The target is an HNH endonuclease from Streptomyces, or possibly one domain of it: MGETDSIVPFSVPGPDGVRVPAVGTPRPWEAADRAQAARDGATGPEPPGPPVCPECGLVGERRATYTGQHVLLQPGRPVPAHLVPGGHRWHVDGNGVAWNGGLDEPLPGATCRIPHRLACPGLSLDEIRPWSRLAEVREHNALSARRKADEEAVRRTRFPDAG

The starting design is a 77-residue minibinder: MSRAERRARRKFRRLSKRSWKKLYKRHDAHQKAYDKEKAKNGGRPPSKAFKAANNAQDDKDYAAILQKFFEEAAKIQ

Computed backbone of the complex, before any changes:
């Protein structure tokens, strides 16, 4: 898939620089959104159980997409979009639905969310060179995951095989 | 869509692309400075002081580029 200058934009600027999906028919962003969601670890049906990353045990932010998938986002403040490689930029709209927008260029100053997979200490990054600030997020998550594991180990010592 | 609206959209797209390119270049320079310092440090992470200064410069560059973008965008009719 080559980059093309689409006549119909995938997203438009909203208030205060927050991007929103282009509403209307046709919706050209759907195929791109589905493909990028899959690359970011999204599942089709909602996974059973709590929104916990199976690799590191931390709670993520699970959001439905407009294409029937579910993506696990890194909780916390949005990051400046220019820091995040294209295709991994996520947005949560006013309905709480996540969308990616494919290859659209965000406005300067736009922010986005990232999938938890990029910030997961239990997963290596294959095609992305982590920028220094992502490394800081991954370090924080590693400490959080370790603390959670230590707390669970203490609980198991008092009540073995409780869960 | 009117011819004036089409022209304004093209101007905005060009401005946006230029500003975005500057943001990428500044971030790349910030990352290269970090990597260069790490290499000087025998592969060990840069000091807290270096990281703080490098991040502050990146934030400053980001804010300056953004301010210019909004100033120029406000002139498009």
């Amino acid at each position: 898939m080559g980059e093309t200058d689409s006549i119909v934009p995938f997203s438009v600027p909203g208030p205060d620089g927050v991007r929103v999906p282009a509403v209307g028919t046709p919706r050209p962003w759907e195929a791109a959104d589905r493909a990028q969601a899959a690359r970011d670890g999204a599942t089709g049906p909602e996974p059973p159980g709590p929104p916990v990353c199976p690799e590191c045990g931390l709670v993520g932010e699970r959001r439905a997409t407009y294409t029937g998938q579910h993506v696990l986002l890194q909780p916390g403040r949005p990051v400046p979009a220019h820091l995040v490689p294209g295709g991994h930029r996520w947005h949560v709209d006013g309905n709480g639905v996540a969308w990616n927008g494919g290859l659209d260029e965000p406005l300067p100053g736009a922010t986005c969310r990232i999938p938890h997979r990029l910030a997961c200490p239990g997963l290596s990054l294959d095609e992305i060179r982590p920028w220094s600030r992502l490394a800081e997020v991954r370090e924080h998550n590693a400490l959080s995951a370790r603390r959670k594991a230590d707390e669970e180990a203490v609980r198991r010592t008092r009540f073995p095989d409780a869960g | 869509m009117s011819r004036a609206e089409r022209r304004a959209r093209r101007k905005f797209r060009r401005l946006s692309k230029r500003s975005w390119k500057k943001l990428y270049k500044r971030h790349d320079a910030h990352q290269k400075a970090y990597d260069k310092e790490k290499a000087k440090n025998g592969g060990r992470p840069p000091s807290k002081a270096f990281k703080a200064a490098n991040n502050a410069q990146d934030d400053k560059d980001y804010a300056a580029i953004l301010q210019k973008f909004f100033e120029e965008a406000a002139k498009i009719q």

Two binder helices cover a site with three parts: a stretch around the target's H82, a proline-rich loop from E105 to G109, and a largely helical segment from W131 to E139. Every residue numbered 80 or above belongs to the target. All structures and binding effects described here are computed predictions, not measurements. Each round makes a substitution in the template, the best design so far, and is judged against it.

## Round 1: W20K

Lysine replaces W20, which lies in the binder's first helix against the target's A81, H82, P106, L107 and P108. The variant's engagement with the target likely fades sharply. No reliable binding position emerges, and the starting design remains the template. A slender, charged chain probably cannot bridge two parts of the site as the broad indole does.

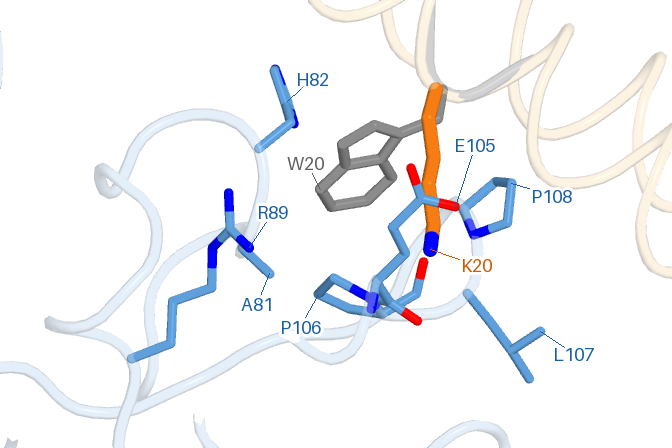
W20K overlaid on the template's pose near H82 and P106 to P108, with the old side chain gray, the new one orange and target residues blue. Throughout, dashed lines are the polar contacts of just the one model drawn; the text counts only contacts that most of the models share.

## Round 2: F69M

F69, in the binder's second helix, rests on the target's P108. With methionine there, predicted affinity falls steeply, and the binder's placement becomes uncertain. Aromatic rings stack well against proline, and a flexible thioether may be a poor stand-in for that flat face.

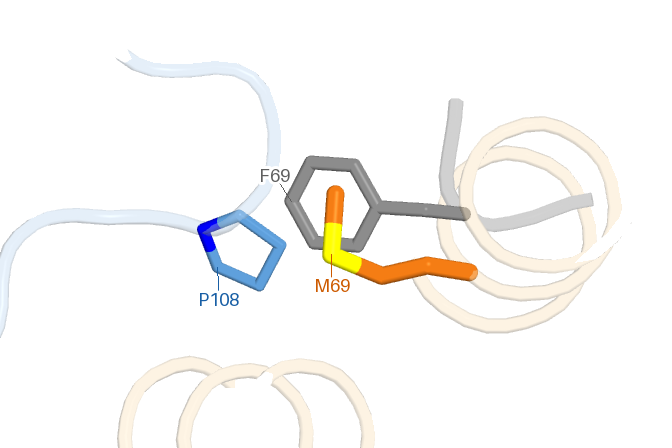
F69M beside the target's P108.

## Round 3: L23Y

L23 in the first helix touches both H82 and P108 of the target. Should the binder carry L23Y, its affinity is expected to drop greatly. The new contacts cannot be assigned, but tyrosine may be too large for the space that leucine fills.

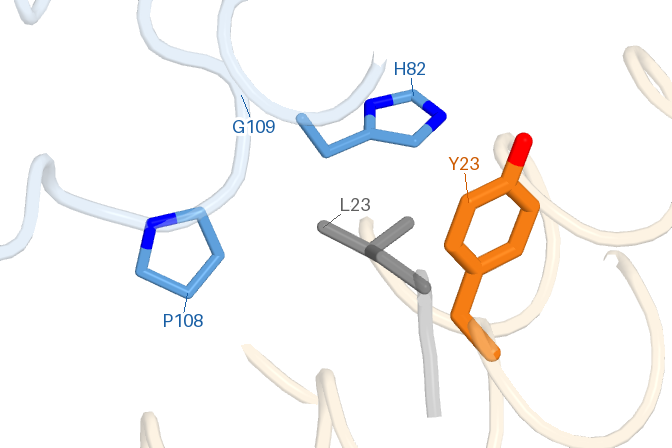
L23Y overlaid on the template's pose, with the target's H82, P108 and G109.

## Round 4: Y34F

Y34F removes the hydroxyl from a first-helix ring that leans on the target's S132. The prediction is a major setback, with no well-defined complex. The hydroxyl appears to matter, although the contact with S132 does not explain why.

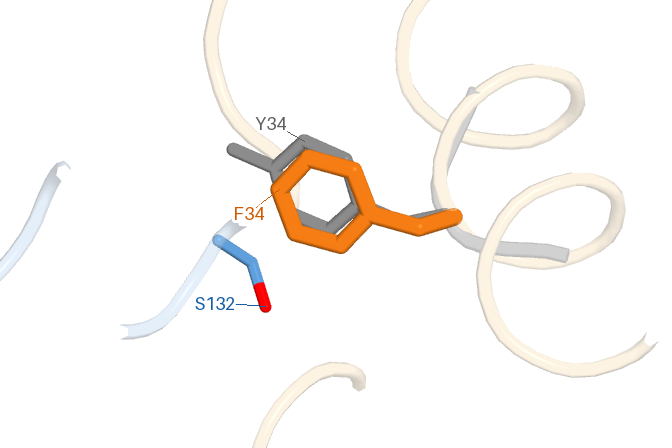
Y34F superimposed on the template beside the target's S132.

## Round 5: F69I

Isoleucine takes the place of the binder's F69, over the target's P108. Engagement likely weakens severely, and the variant finds no convincing fit. Hydrophobicity alone seems insufficient here, perhaps because a branched chain lacks the ring's reach and flatness.

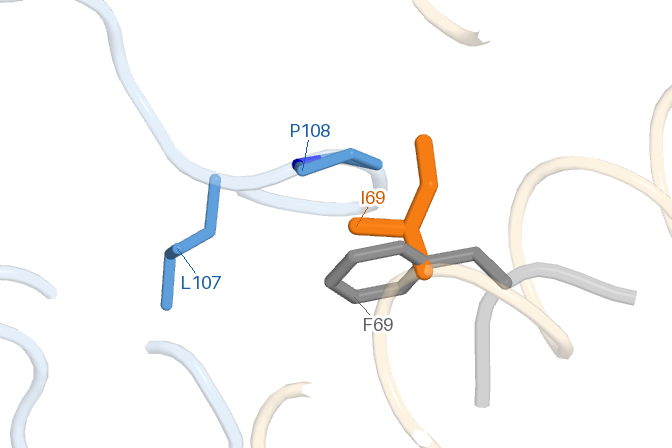
F69I overlaid on the template's pose, with the target's L107 and P108.

## Round 6: L66N

L66 in the second helix covers the target's P108 and G109. When asparagine goes in, modelled affinity plunges and the binding geometry is unresolved. Proline and glycine offer no side-chain hydrogen bonds, so an amide probably gains little for the water it must shed.

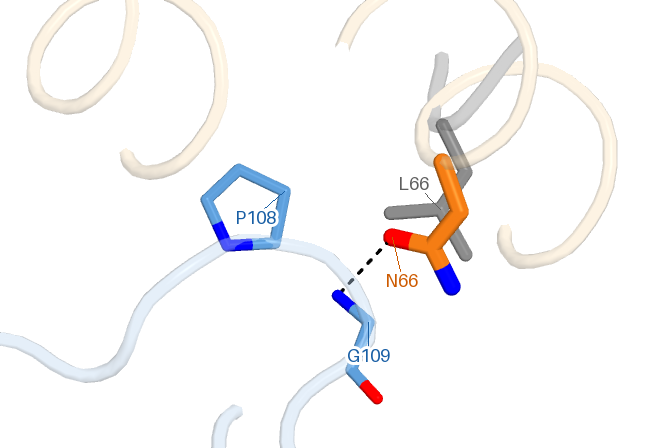
L66N beside the target's P108 and G109.

## Round 7: K17Y

K17 in the first helix lies against the target's E105. Should tyrosine replace it, affinity is predicted to fall a long way. There is no dependable structure to inspect, but losing a positive charge beside glutamate is a plausible cause.

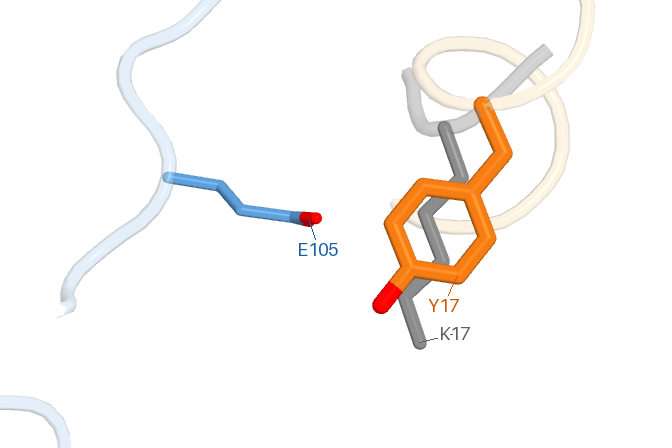
K17Y superimposed on the template near the target's E105.

## Round 8: S16R

S16R puts a long, charged chain in the first helix, where serine only grazes the target's P106, L107 and P108. The computed result is a heavy loss, leaving the binder's position in doubt. Arginine may crowd a loop that serine lets the helix approach closely.

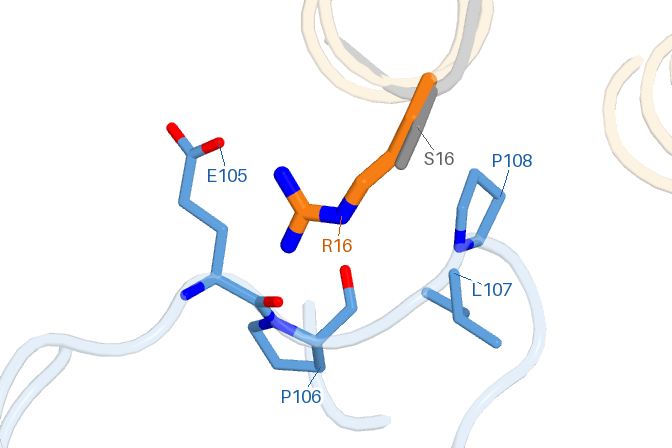
S16R overlaid on the template's pose, with target residues E105 to P108.

## Round 9: Q31S

Serine replaces Q31, a first-helix residue that rests on the target's W131 and hydrogen bonds to the backbone of S132. Engagement likely fades, and no clear binding arrangement is found. Serine is still polar, but probably too short to reach either partner.

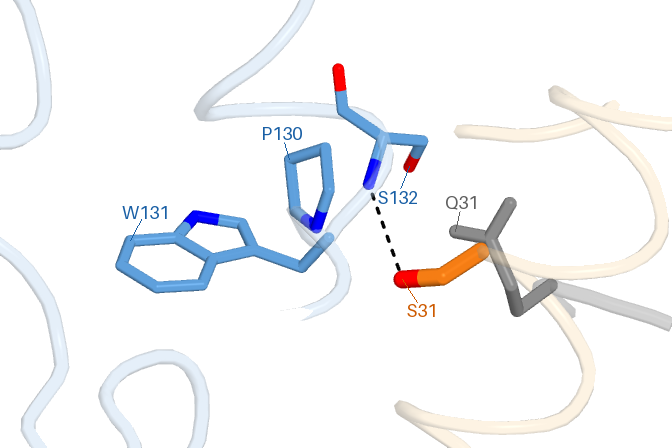
Q31S with the target's P130, W131 and S132.

## Round 10: L66Y

The binder's L66, against the target's P108 and G109, now becomes tyrosine. Predicted affinity falls. Y66 keeps both contacts, and the binder's Q31 gains packing against S132, so the contacts do not explain the decline. Leucine's compact, nonpolar shape may simply fit better.

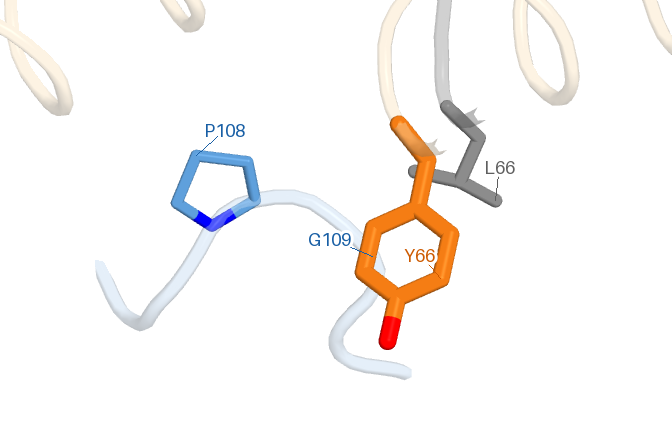
L66Y beside the target's P108 and G109.

## Round 11: S19W

S19 meets the target's P108 from the first helix. Should the binder carry tryptophan here, its affinity is expected to fall sharply. The complex cannot be placed with confidence. With the binder's W20, L23, L66 and F69 already around this proline, another large ring probably has no room.

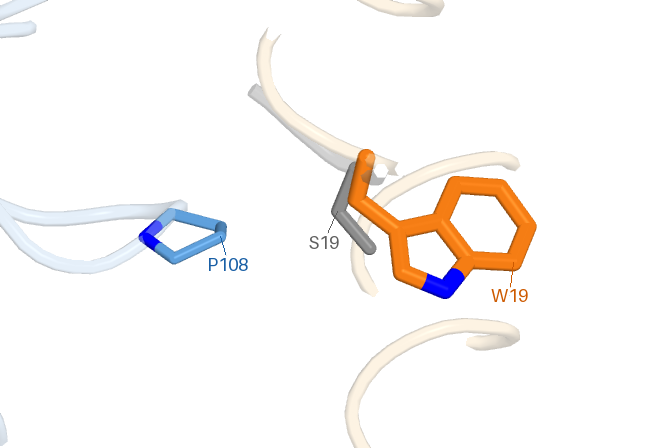
S19W superimposed on the template beside the target's P108.

## Round 12: Q31V

Q31V puts valine where the binder's glutamine contacts W131 and the S132 backbone. The prediction is a severe setback, without a settled binding mode. Valine's side chain is short, like serine's, and also unable to hydrogen bond, which may explain its greater cost.

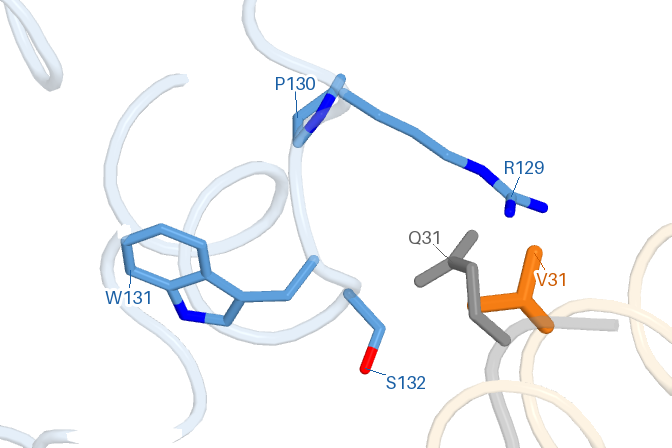
Q31V with target residues R129 to S132.

## Round 13: H27I

Isoleucine replaces H27, which sits in the first helix among the target's H82, L83 and W131. Engagement likely weakens, and the new contacts are uncertain. A flat, polar imidazole may suit the neighboring rings better than a branched hydrocarbon does.

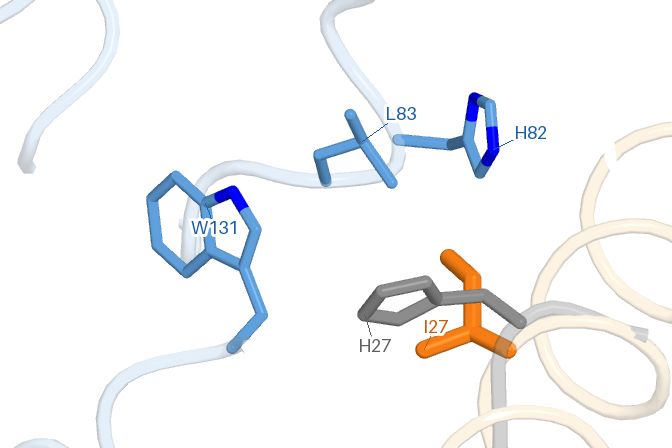
H27I overlaid on the template's pose, with the target's H82, L83 and W131.

## Round 14: N55S

N55 in the second helix lies against the target's R133, and the two share a hydrogen bond involving the backbone. With serine in its place, computed affinity drops steeply and no trustworthy complex forms. The shorter chain may give the arginine too little support in this template.

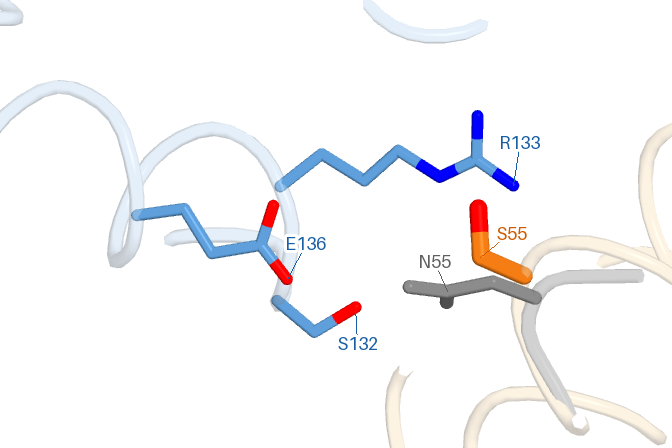
N55S superimposed on the template, with the target's S132, R133 and E136.

## Round 15: D59W

D59 in the second helix forms a salt bridge with the target's R133. Should it become tryptophan, affinity is predicted to be far lower. The binder's orientation is unclear, though both the lost charge pair and the added bulk could contribute.

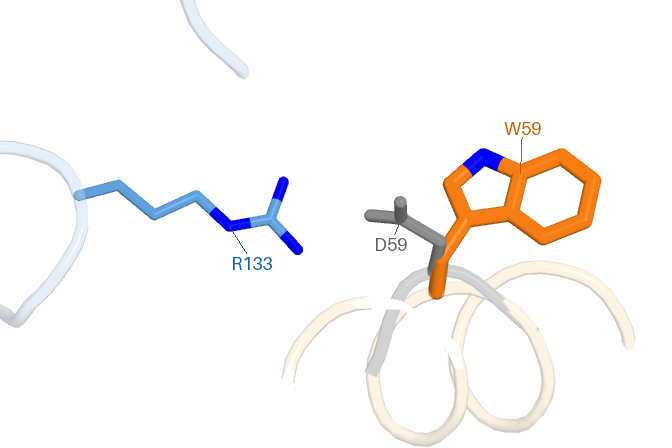
D59W overlaid on the template's pose beside the target's R133.

## Round 16: F12Y

F12Y adds a hydroxyl to the first-helix ring that touches the target's L107. The modelled outcome is a large loss, with no credible placement. A polar tip may be costly beside leucine. The template is still the starting design.

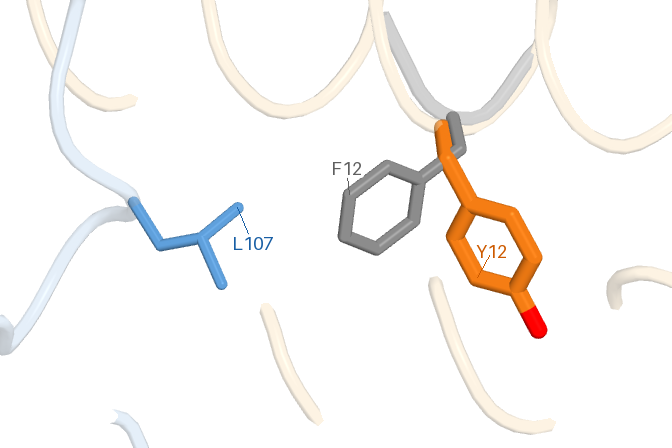
F12Y superimposed on the template near the target's L107.

## Round 17: F70E

Glutamate replaces F70, a second-helix residue that just brushes the target's P108. The variant's engagement likely intensifies, and it becomes the template. E70 makes no lasting target contact, while the binder's W20 gains packing against E105. Glutamate may suit a largely exposed position better than phenylalanine does, so the benefit is probably indirect.

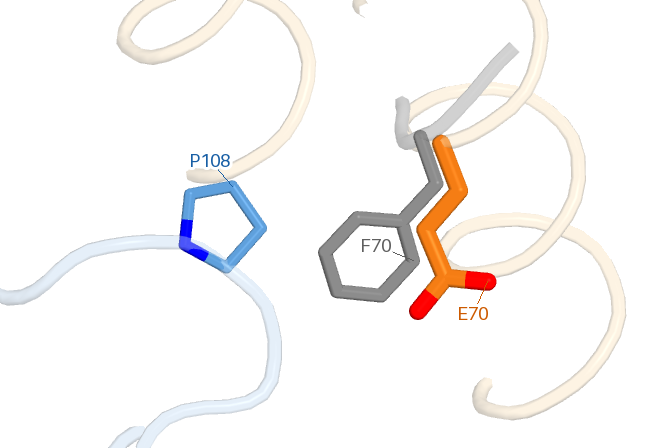
F70E near the target's P108.

## Round 18: K51H

K51 in the second helix forms a salt bridge with the target's E139. When histidine takes its place, predicted affinity rises greatly, and K51H joins F70E in the template.

H51 hydrogen bonds to E139 and rests against E136. Elsewhere, the binder's Y24 gains a hydrogen bond to E105, H30 meets L83, and Y34 meets A135, while N55 loses its contacts with R133. The compact ring may let the binder settle differently across the site, keeping a polar link to E139 while adding packing.

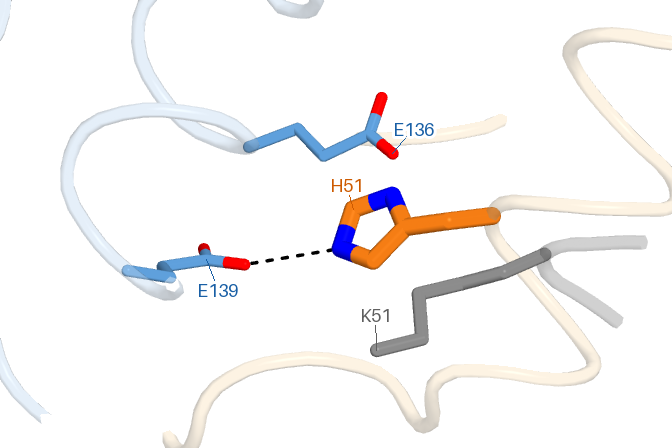
K51H with the target's E136 and E139, the previous binder overlaid on the new pose.

## Round 19: F69L

In the updated template, F69 still rests on the target's P108. Should the binder carry F69L, its affinity is expected to fall sharply. No secure binding position is found, and the template keeps F69. Leucine fares like methionine and isoleucine, strengthening the inference that this proline favors an aromatic face.

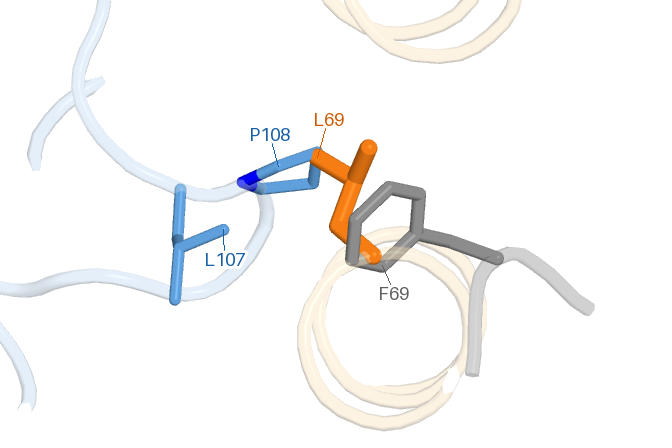
F69L overlaid on the template's pose, with the target's L107 and P108.

## What the target wants

The best design carries F70E and K51H, and is predicted to bind far better than the start, with a confidently modelled interface: MSRAERRARRKFRRLSKRSWKKLYKRHDAHQKAYDKEKAKNGGRPPSKAFHAANNAQDDKDYAAILQKFEEEAAKIQ

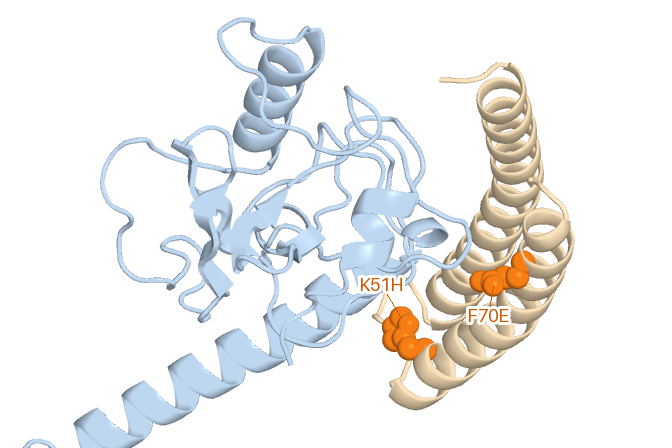
The final complex, with the target pale blue, the binder pale orange, and the binder's H51 and E70 side chains as orange spheres.

The predictions favor a closely fitted, mostly nonpolar surface around the target's P108 loop. On the binder, this means a broad aromatic at 20, phenylalanine at 12 and 69, leucine at 23 and 66, and small residues at 16 and 19. Lysine is preferred to tyrosine at 17. The rings of W20, H27 and Y62 gather around the target's H82, while Y24 hydrogen bonds to R89 and E105, although positions 24 and 62 are untested.

From the target's W131 to E139, the predictions favor polar groups with suitable reach. The binder's Q31 hydrogen bonds to S132, N55 to E136, and both Y34 and H51 to E139. D59 is preferred to tryptophan in the starting design, though its salt bridge is absent from the final interface. At the margin, position 70 does better with glutamate than with phenylalanine.

The changes to avoid are added bulk or polarity against the P108 loop, nonaromatic replacements at 20, 27 and 69, shorter chains at 31 and 55, and loss of the hydroxyl at 34. Even conservative substitutions in this interface can carry a large predicted cost.